Interviewer: The target is 2,4-dihydroxyhept-2-ene-1,7-dioic acid aldolase from Gammaproteobacteria: MADCSAVIATSNGLGYLKKLCIHFAQKVEADWQDHSGYVQFAMGRCELSATDGQLAVRCRADNDHDLQLVADTVKSHFDRFAVRDRLVLHWD

The starting nanobody, numbered sequentially, is: QLQLVESGGGLVQAGGSMRLSCAASGSISIDLMGWHRQAPGKQRELVAAISRSGTYDDDSVKGRFTISRDNTKNTVYLQMNSLKVEDTAVYYCARKLSGGPGFPYWGQGTQVTVSS

A model of the two together, with the target as the first chain:
């Protein structure tokens, strides 16, 4: 089991969480409830939580190759959604 | 087998308001429900969604469209205010069952035409 995580400082963490979850829900199992959300990809899973002032993102998969696929997909979408706020997701 | 039936579309002047309804044949209380639209020559796009605990509205309609749900009537609504000609499209209701992928259930669509 491989994982990676990131924390993004933003006052719009819940907004990004919802946008990511609903975007992927059109194709895969994904949803949000309160301040938490998830996306179940075929090759792994991404979990999100929004707290005051930040968005936390954790991805996991069975191996490093699948983790990279999940992480790259999540990062590319977040970065595109967050262009106006000039935010970029950096994995820890 | 779940059915979704949209209604409420039609012709409206720019600046006006319209409310769309989506009647479901069964309970929708825990489902993710969405309103999508497709303008001529454009891809279908999600404009609003409602889950068990909250709502989402796309940036293109932010502040103008409101999704809501009446679980006693198994109906989802889209209140559209401050309508613009750019909102002209066929609007579709879609349903995602809890624990399932994608939006497998769609209505037939209802036309909304906004005139200048």
């Amino acid at each position: 089991m491989a994982d990676c995580s990131a924390v993004i400082a933003t006052s719009n963490g819940l907004g990004y969480l919802k946008k990511l979850c609903i975007h992927f829900a059109q194709k895969v199992e994904a949803d949000w409830q309160d301040h938490s959300g998830y996306v179940q990809f075929a090759m792994g899973r991404c979990e999100l939580s929004a707290t005051d002032g930040q968005l936390a993102v954790r991805c996991r998969a069975d191996n490093d190759h699948d983790l990279q696929l999940v992480a790259d997909t999540v990062k590319s979408h977040f970065d595109r959604f967050a262009v106006r706020d000039r935010l970029v997701l950096h994995w820890d | 087998q779940l059915q979704l039936v949209e209604s409420g579309g039609g012709l409206v002047q720019a600046g006006g308001s319209m409310r769309l309804s989506c009647a479901a044949s069964g309970s929708i209380s825990i489902d993710l429900m969405g309103w999508h639209r497709q303008a001529p020559g454009k891809q279908r796009e999600l404009v609003a969604a409602i889950s068990r605990s909250g709502t989402y509205d796309d940036d293109s309609v932010k502040g103008r469209f409101t999704i809501s749900r009446d679980n006693t009537k198994n109906t989802v609504y889209l209140q559209m205010n401050s309508l613009k000609v750019e909102d002209t499209a066929v609007y579709y209701c879609a349903r995602k069952l809890s624990g399932g992928p994608g939006f497998p259930y769609w209505g037939q669509g209802t036309q909304v035409t906004v005139s200048s």

Designer: All structures and binding effects here are computed, not measured.

Interviewer: What does Ser98→Lys + Gly100→His do in the nanobody's CDR3?

Designer: Ser98 has no stable contact, while Gly100's backbone hydrogen-bonds to target Glu29. The pair is predicted to strengthen binding and becomes the template for further mutations. Both new residues only graze the target. The Glu29 bond shifts to binder Gly99, binder Tyr56 gains target Lys18, and binder Pro101 leaves target Val28. The benefit may come from this resettling.

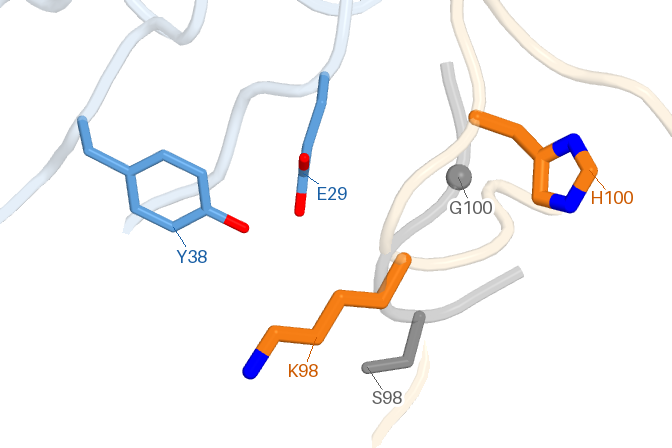
Gly100→His and Ser98→Lys with target Glu29 and Tyr38; old side chains are gray, new ones orange and target residues blue. These views use one predicted model apiece and draw its polar contacts as dashes; the discussion ignores those that don't recur across predictions.

Interviewer: And Gly54→Ser + Leu97→Ile?

Designer: Gly54 in CDR2 brushes target Trp32; Leu97 in CDR3 has no lasting contact. The calculation favors this variant, making it the template. Ser54 packs against target Trp32 and hydrogen-bonds to it and Lys18, while binder Pro101 regains target Val28. Ile97 stays uninvolved, so the added hydroxyl is the likelier contributor, though its effect isn't isolated.

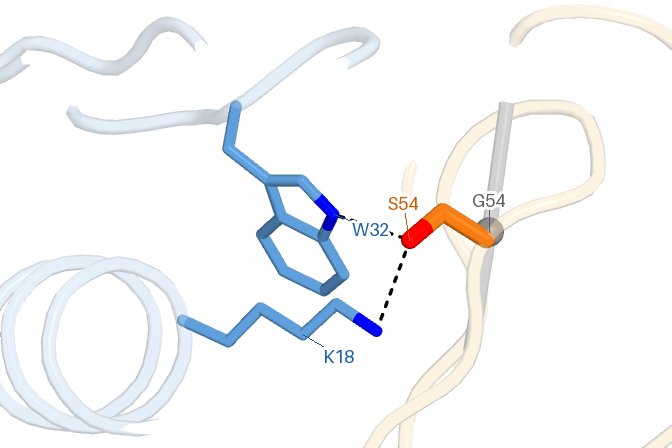
Gly54→Ser with target Lys18 and Trp32.

Interviewer: What about Ser54→Ala + Lys96→Arg?

Designer: Ser54 makes those bonds, and Lys96 in CDR3 hydrogen-bonds to the backbone of target Ala25 and Val28, where a helix ends. Predicted binding weakens sharply, so the template stays. No reliable complex emerges, but alanine lacks the hydroxyl, and arginine's broader tip may fit the helix end poorly.

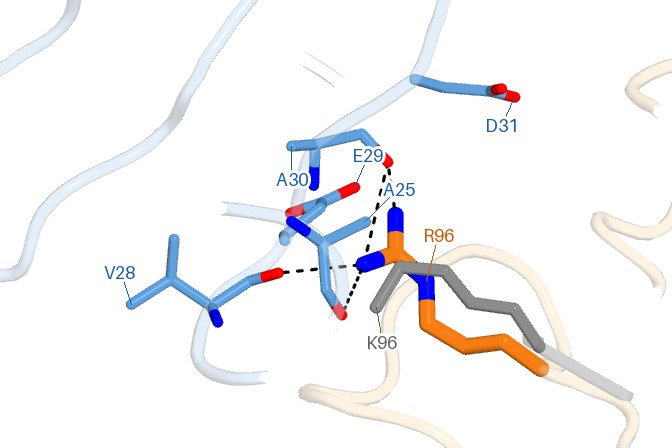
Lys96→Arg with target Ala25, Val28 and Glu29.

Interviewer: How does Ile30→Thr + Thr55→Ala fare?

Designer: Ile30 in CDR1 has no steady partner; Thr55 in CDR2 bonds to target Lys18 through its own backbone. The variant is favored by the calculation, and both mutations join the template. Ala55 keeps that bond, which needs no particular side chain, and Thr30 finds no partner either. These contacts don't explain the gain.

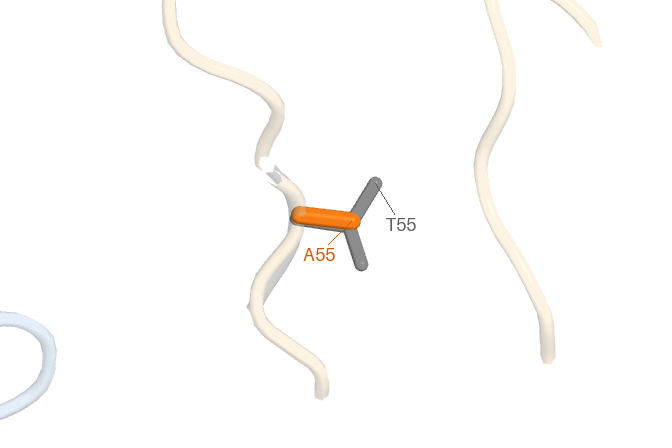
Thr55→Ala, with no target residue close enough to draw.

Interviewer: What happens with Arg52→Glu + Phe103→Trp?

Designer: Arg52 in CDR2 rests on target Gln33, and Phe103 in CDR3 on target Gln26. The pair is predicted to weaken binding and is dropped. Trp103 reaches target Ile22 and hydrogen-bonds to Gln26, but Glu52 scarcely meets target Gln33, and binder Tyr56 and His100 lose contacts. Those losses, or placing glutamate near an acidic target strand, may outweigh the gains.

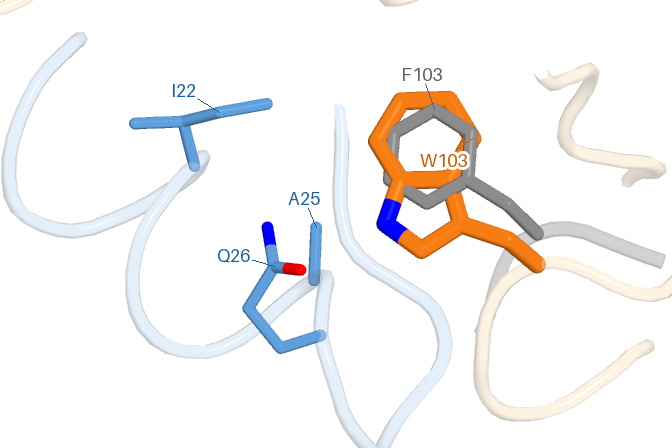
Phe103→Trp with target Ile22, Ala25 and Gln26.

Interviewer: And Ser51→His + Pro101→Tyr?

Designer: Ser51 in CDR2 packs against target Trp32 and hydrogen-bonds with it, including its backbone; Pro101 lies against target Val28. The calculation strongly disfavors this variant and cannot place it confidently. Histidine may crowd the target strand, while losing proline may loosen CDR3.

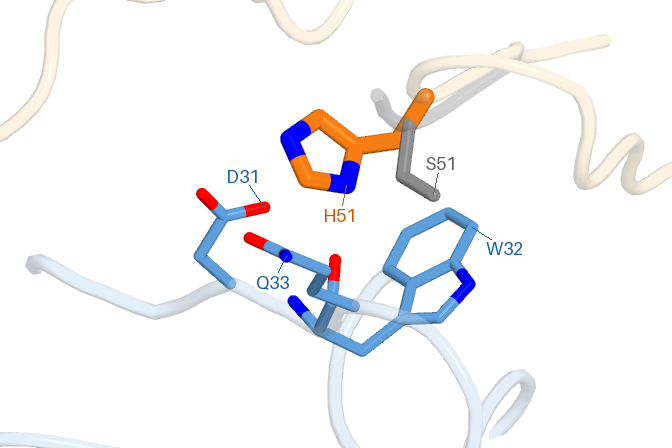
Ser51→His with target Asp31, Trp32 and Gln33.

Interviewer: What of Ser54→Met + Gly99→Asn?

Designer: Ser54 bonds to target Lys18 and Trp32, and Gly99's backbone to target Glu29. Binding is predicted to weaken greatly. Asn99 keeps its bond, while Met54 trades hydrogen bonds for packing against target Leu14 and Trp32. Binder Ser51 and Pro101 also lose contacts. Hydrophobic bulk seems a poor substitute for the hydroxyl, although asparagine could also strain CDR3.

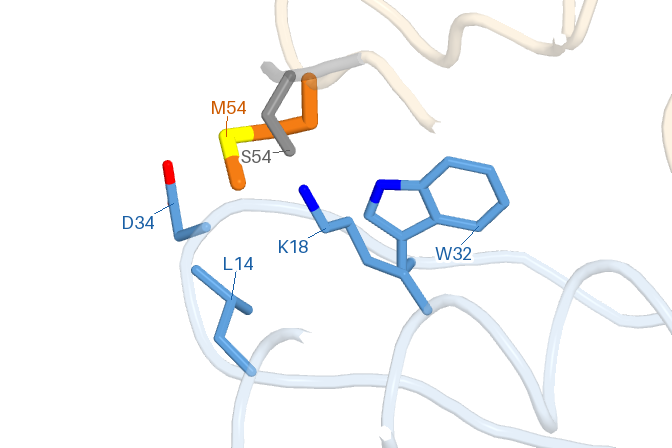
Ser54→Met with target Leu14, Lys18 and Trp32.

Interviewer: How about Lys96→Ile + Pro101→Thr?

Designer: Lys96 bonds to the target's helix end, and Pro101 touches target Val28. This pair is heavily disfavored by the calculation. Ile96 packs against target Ala25 and Gln26, but its side chain cannot donate hydrogen bonds, and Thr101 loses steady contact. A new salt bridge from binder Lys98 to target Asp31 apparently cannot compensate.

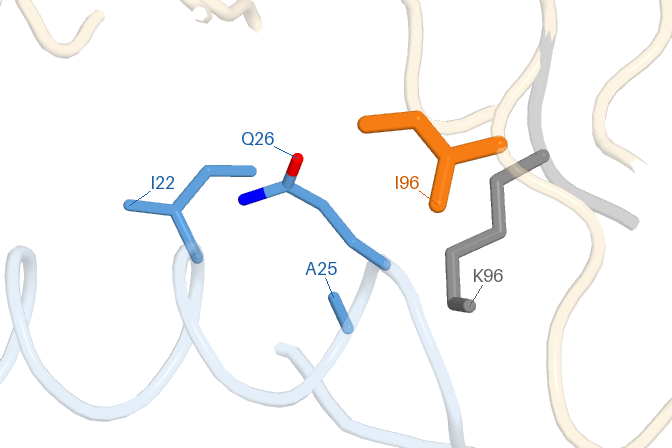
Lys96→Ile with target Ile22, Ala25 and Gln26, the old binder laid onto the new pose.

Interviewer: And Ser51→Gly + Lys96→Arg?

Designer: Ser51 holds target Trp32, and Lys96 holds target Ala25 and Val28. Predicted binding is much weaker, with no dependable structure. Glycine removes a bonding hydroxyl, and arginine is again suspect, though neither is tested alone.

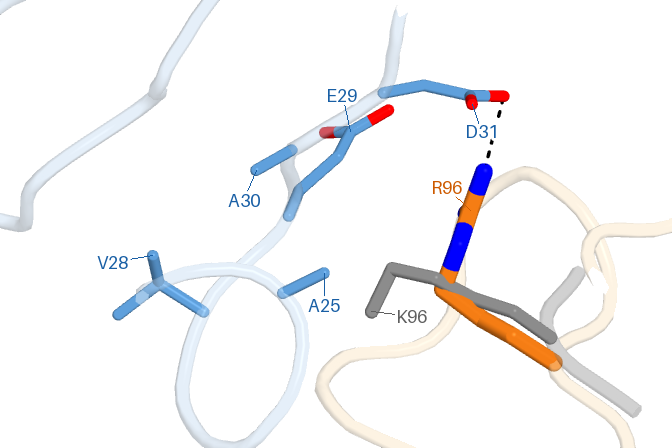
Lys96→Arg with target Ala25, Val28 and Glu29.

Interviewer: What does Ala49→Pro + Ser53→Leu do in CDR2?

Designer: Ala49 touches target Ile22; Ser53 meets target Gln33 and bonds to the backbone of target Asp34. The calculation strongly disfavors the pair, leaving its placement uncertain. Proline may distort the binder's backbone, and leucine offers no hydroxyl for this polar patch.

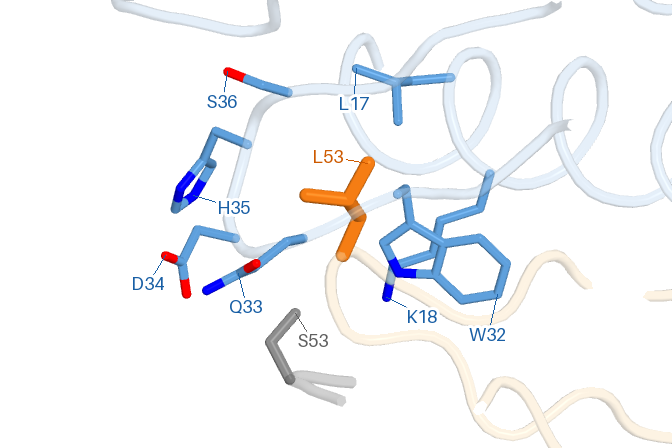
Ser53→Leu with target Trp32, Gln33 and Asp34, the variant laid onto the template's pose.

Interviewer: What about Leu32→Gly + Gly102→Arg?

Designer: Leu32 in CDR1 packs against target Ile22, Asp31 and Trp32; Gly102 in CDR3 skims target Ala25 through Val28. These mutations are predicted to weaken binding severely. Without a trustworthy pose, I can only infer that removing leucine leaves a cavity, or that arginine disturbs CDR3.

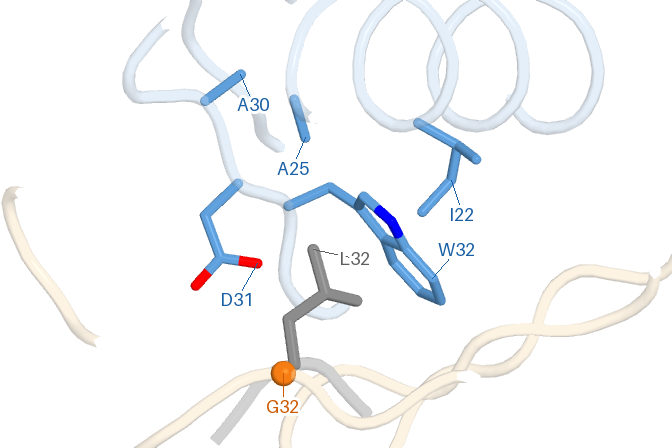
Leu32→Gly with target Ile22, Asp31 and Trp32.

Interviewer: And Ala49→Phe + Ser54→Leu?

Designer: Ala49 sits against target Ile22, while Ser54 links target Lys18 and Trp32. Modelled binding weakens sharply, and no clear arrangement emerges. Both replacements may be too bulky, and leucine also gives up the hydroxyl.

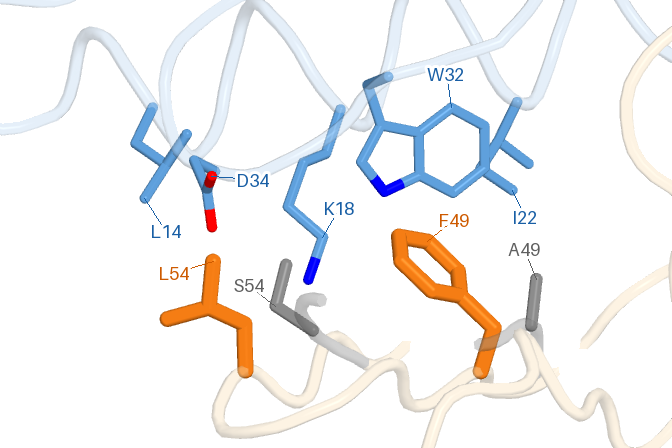
Ser54→Leu and Ala49→Phe with target Lys18, Ile22 and Trp32.

Interviewer: How does Ser53→Thr + Gly102→Arg fare?

Designer: Ser53 contacts target Gln33 and Asp34; Gly102 grazes the target's helix end. The variant is strongly disfavored by the calculation. Thr53 preserves the bond to target Asp34, and Arg102 meets target Lys27, while binder Pro101 loses target Val28. Like charges may repel, or the loop may need glycine's flexibility; threonine could contribute too.

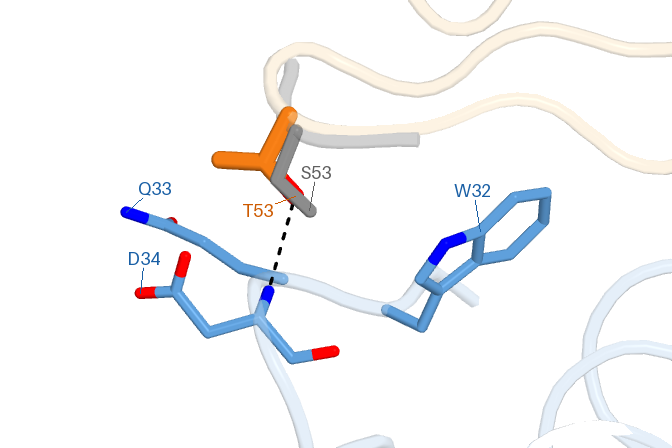
Ser53→Thr with target Trp32, Gln33 and Asp34.

Interviewer: What happens with Ser51→Leu + His100→Gly?

Designer: Ser51 bonds to target Trp32, and in this template His100's backbone bonds to target Glu29. The calculation predicts far weaker binding and gives no reliable geometry. Glycine could still make a backbone bond, so I suspect the lost serine hydroxyl more.

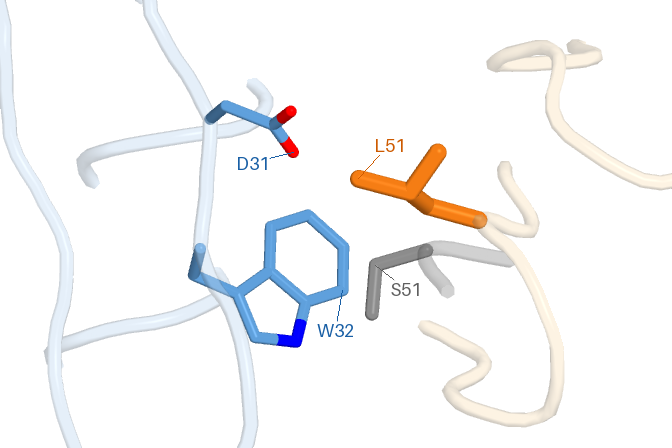
Ser51→Leu with target Asp31 and Trp32.

Interviewer: And Ser51→Leu + Pro101→Gly?

Designer: The old residues engage target Trp32 and Val28, respectively. The calculation heavily disfavors this combination. Leu51 touches target Trp32 without hydrogen bonding, Gly101 only brushes the surface, and binder Tyr56 loses target Lys18 and Trp32. Salt bridges from binder Arg52 and Lys96 to target Asp31 and Glu29 appear, but seemingly cannot replace the close fit.

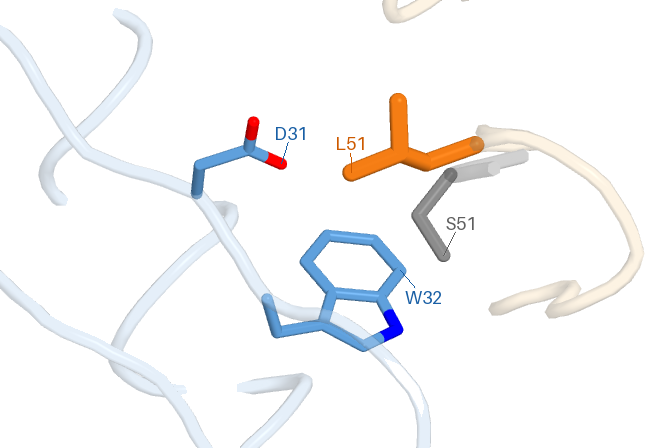
Ser51→Leu with target Asp31 and Trp32.

Interviewer: What about His100→Asn + Gly102→Ile?

Designer: His100's backbone bonds to target Glu29, and Gly102 lightly touches the helix end. Binding is predicted to weaken greatly. Asn100 loses that bond, Ile102 has no stable contact, and binder Asp59 loses its salt bridge to target Lys19. As with arginine, a side chain at 102 may reshape CDR3 and shift the binder.

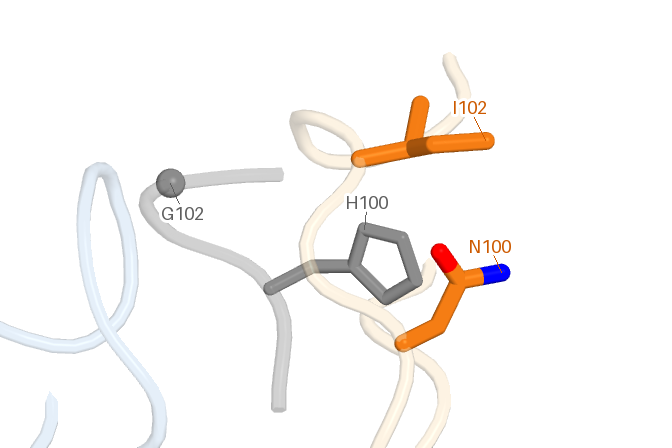
Gly102→Ile and His100→Asn, the old binder laid onto the new pose, with no target residue close enough to draw.

Interviewer: Which design comes out best overall?

Designer: The template carrying Ile30→Thr + Gly54→Ser + Thr55→Ala + Leu97→Ile + Ser98→Lys + Gly100→His. It is strongly favored over the start, with a confidently predicted interface: QLQLVESGGGLVQAGGSMRLSCAASGSISTDLMGWHRQAPGKQRELVAAISRSSAYDDDSVKGRFTISRDNTKNTVYLQMNSLKVEDTAVYYCARKIKGHPGFPYWGQGTQVTVSS

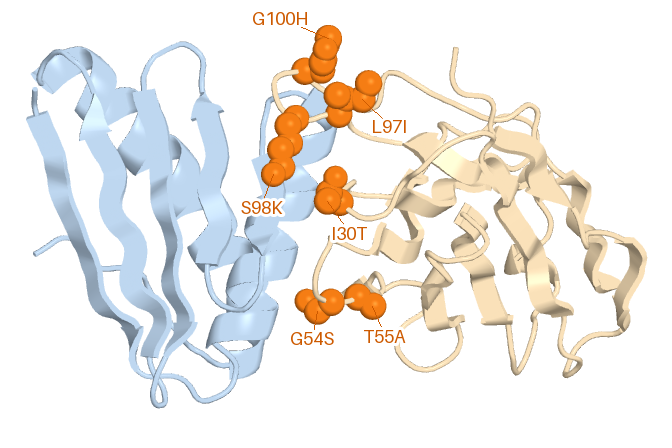
The whole final complex, target pale blue and binder pale orange, with side chains that differ from the start as orange spheres.

Interviewer: What does this target want from a binder?

Designer: The predictions favor small hydroxyl-bearing residues in CDR2: Ser51, Ser53 and Ser54, bonding with target Trp32, Asp34 and Lys18. Binder Leu32, Leu46, Ala49 and Tyr56 supply hydrophobic packing around target Ile22, and framework Asp59 pairs with target Lys19. In CDR3, they favor Lys96 at the target's helix end, backbone bonds from 99 and 100 to target Glu29, Pro101 against target Val28, glycine at 102, and Phe103 against target Gln26.

Because the mutations come in pairs, each preference is an inference. Still, the predictions argue against bulk at 49, 51, 54 or 102, against replacing Leu32, Lys96 or Pro101, and against trading close hydrogen bonds for extra packing or salt bridges.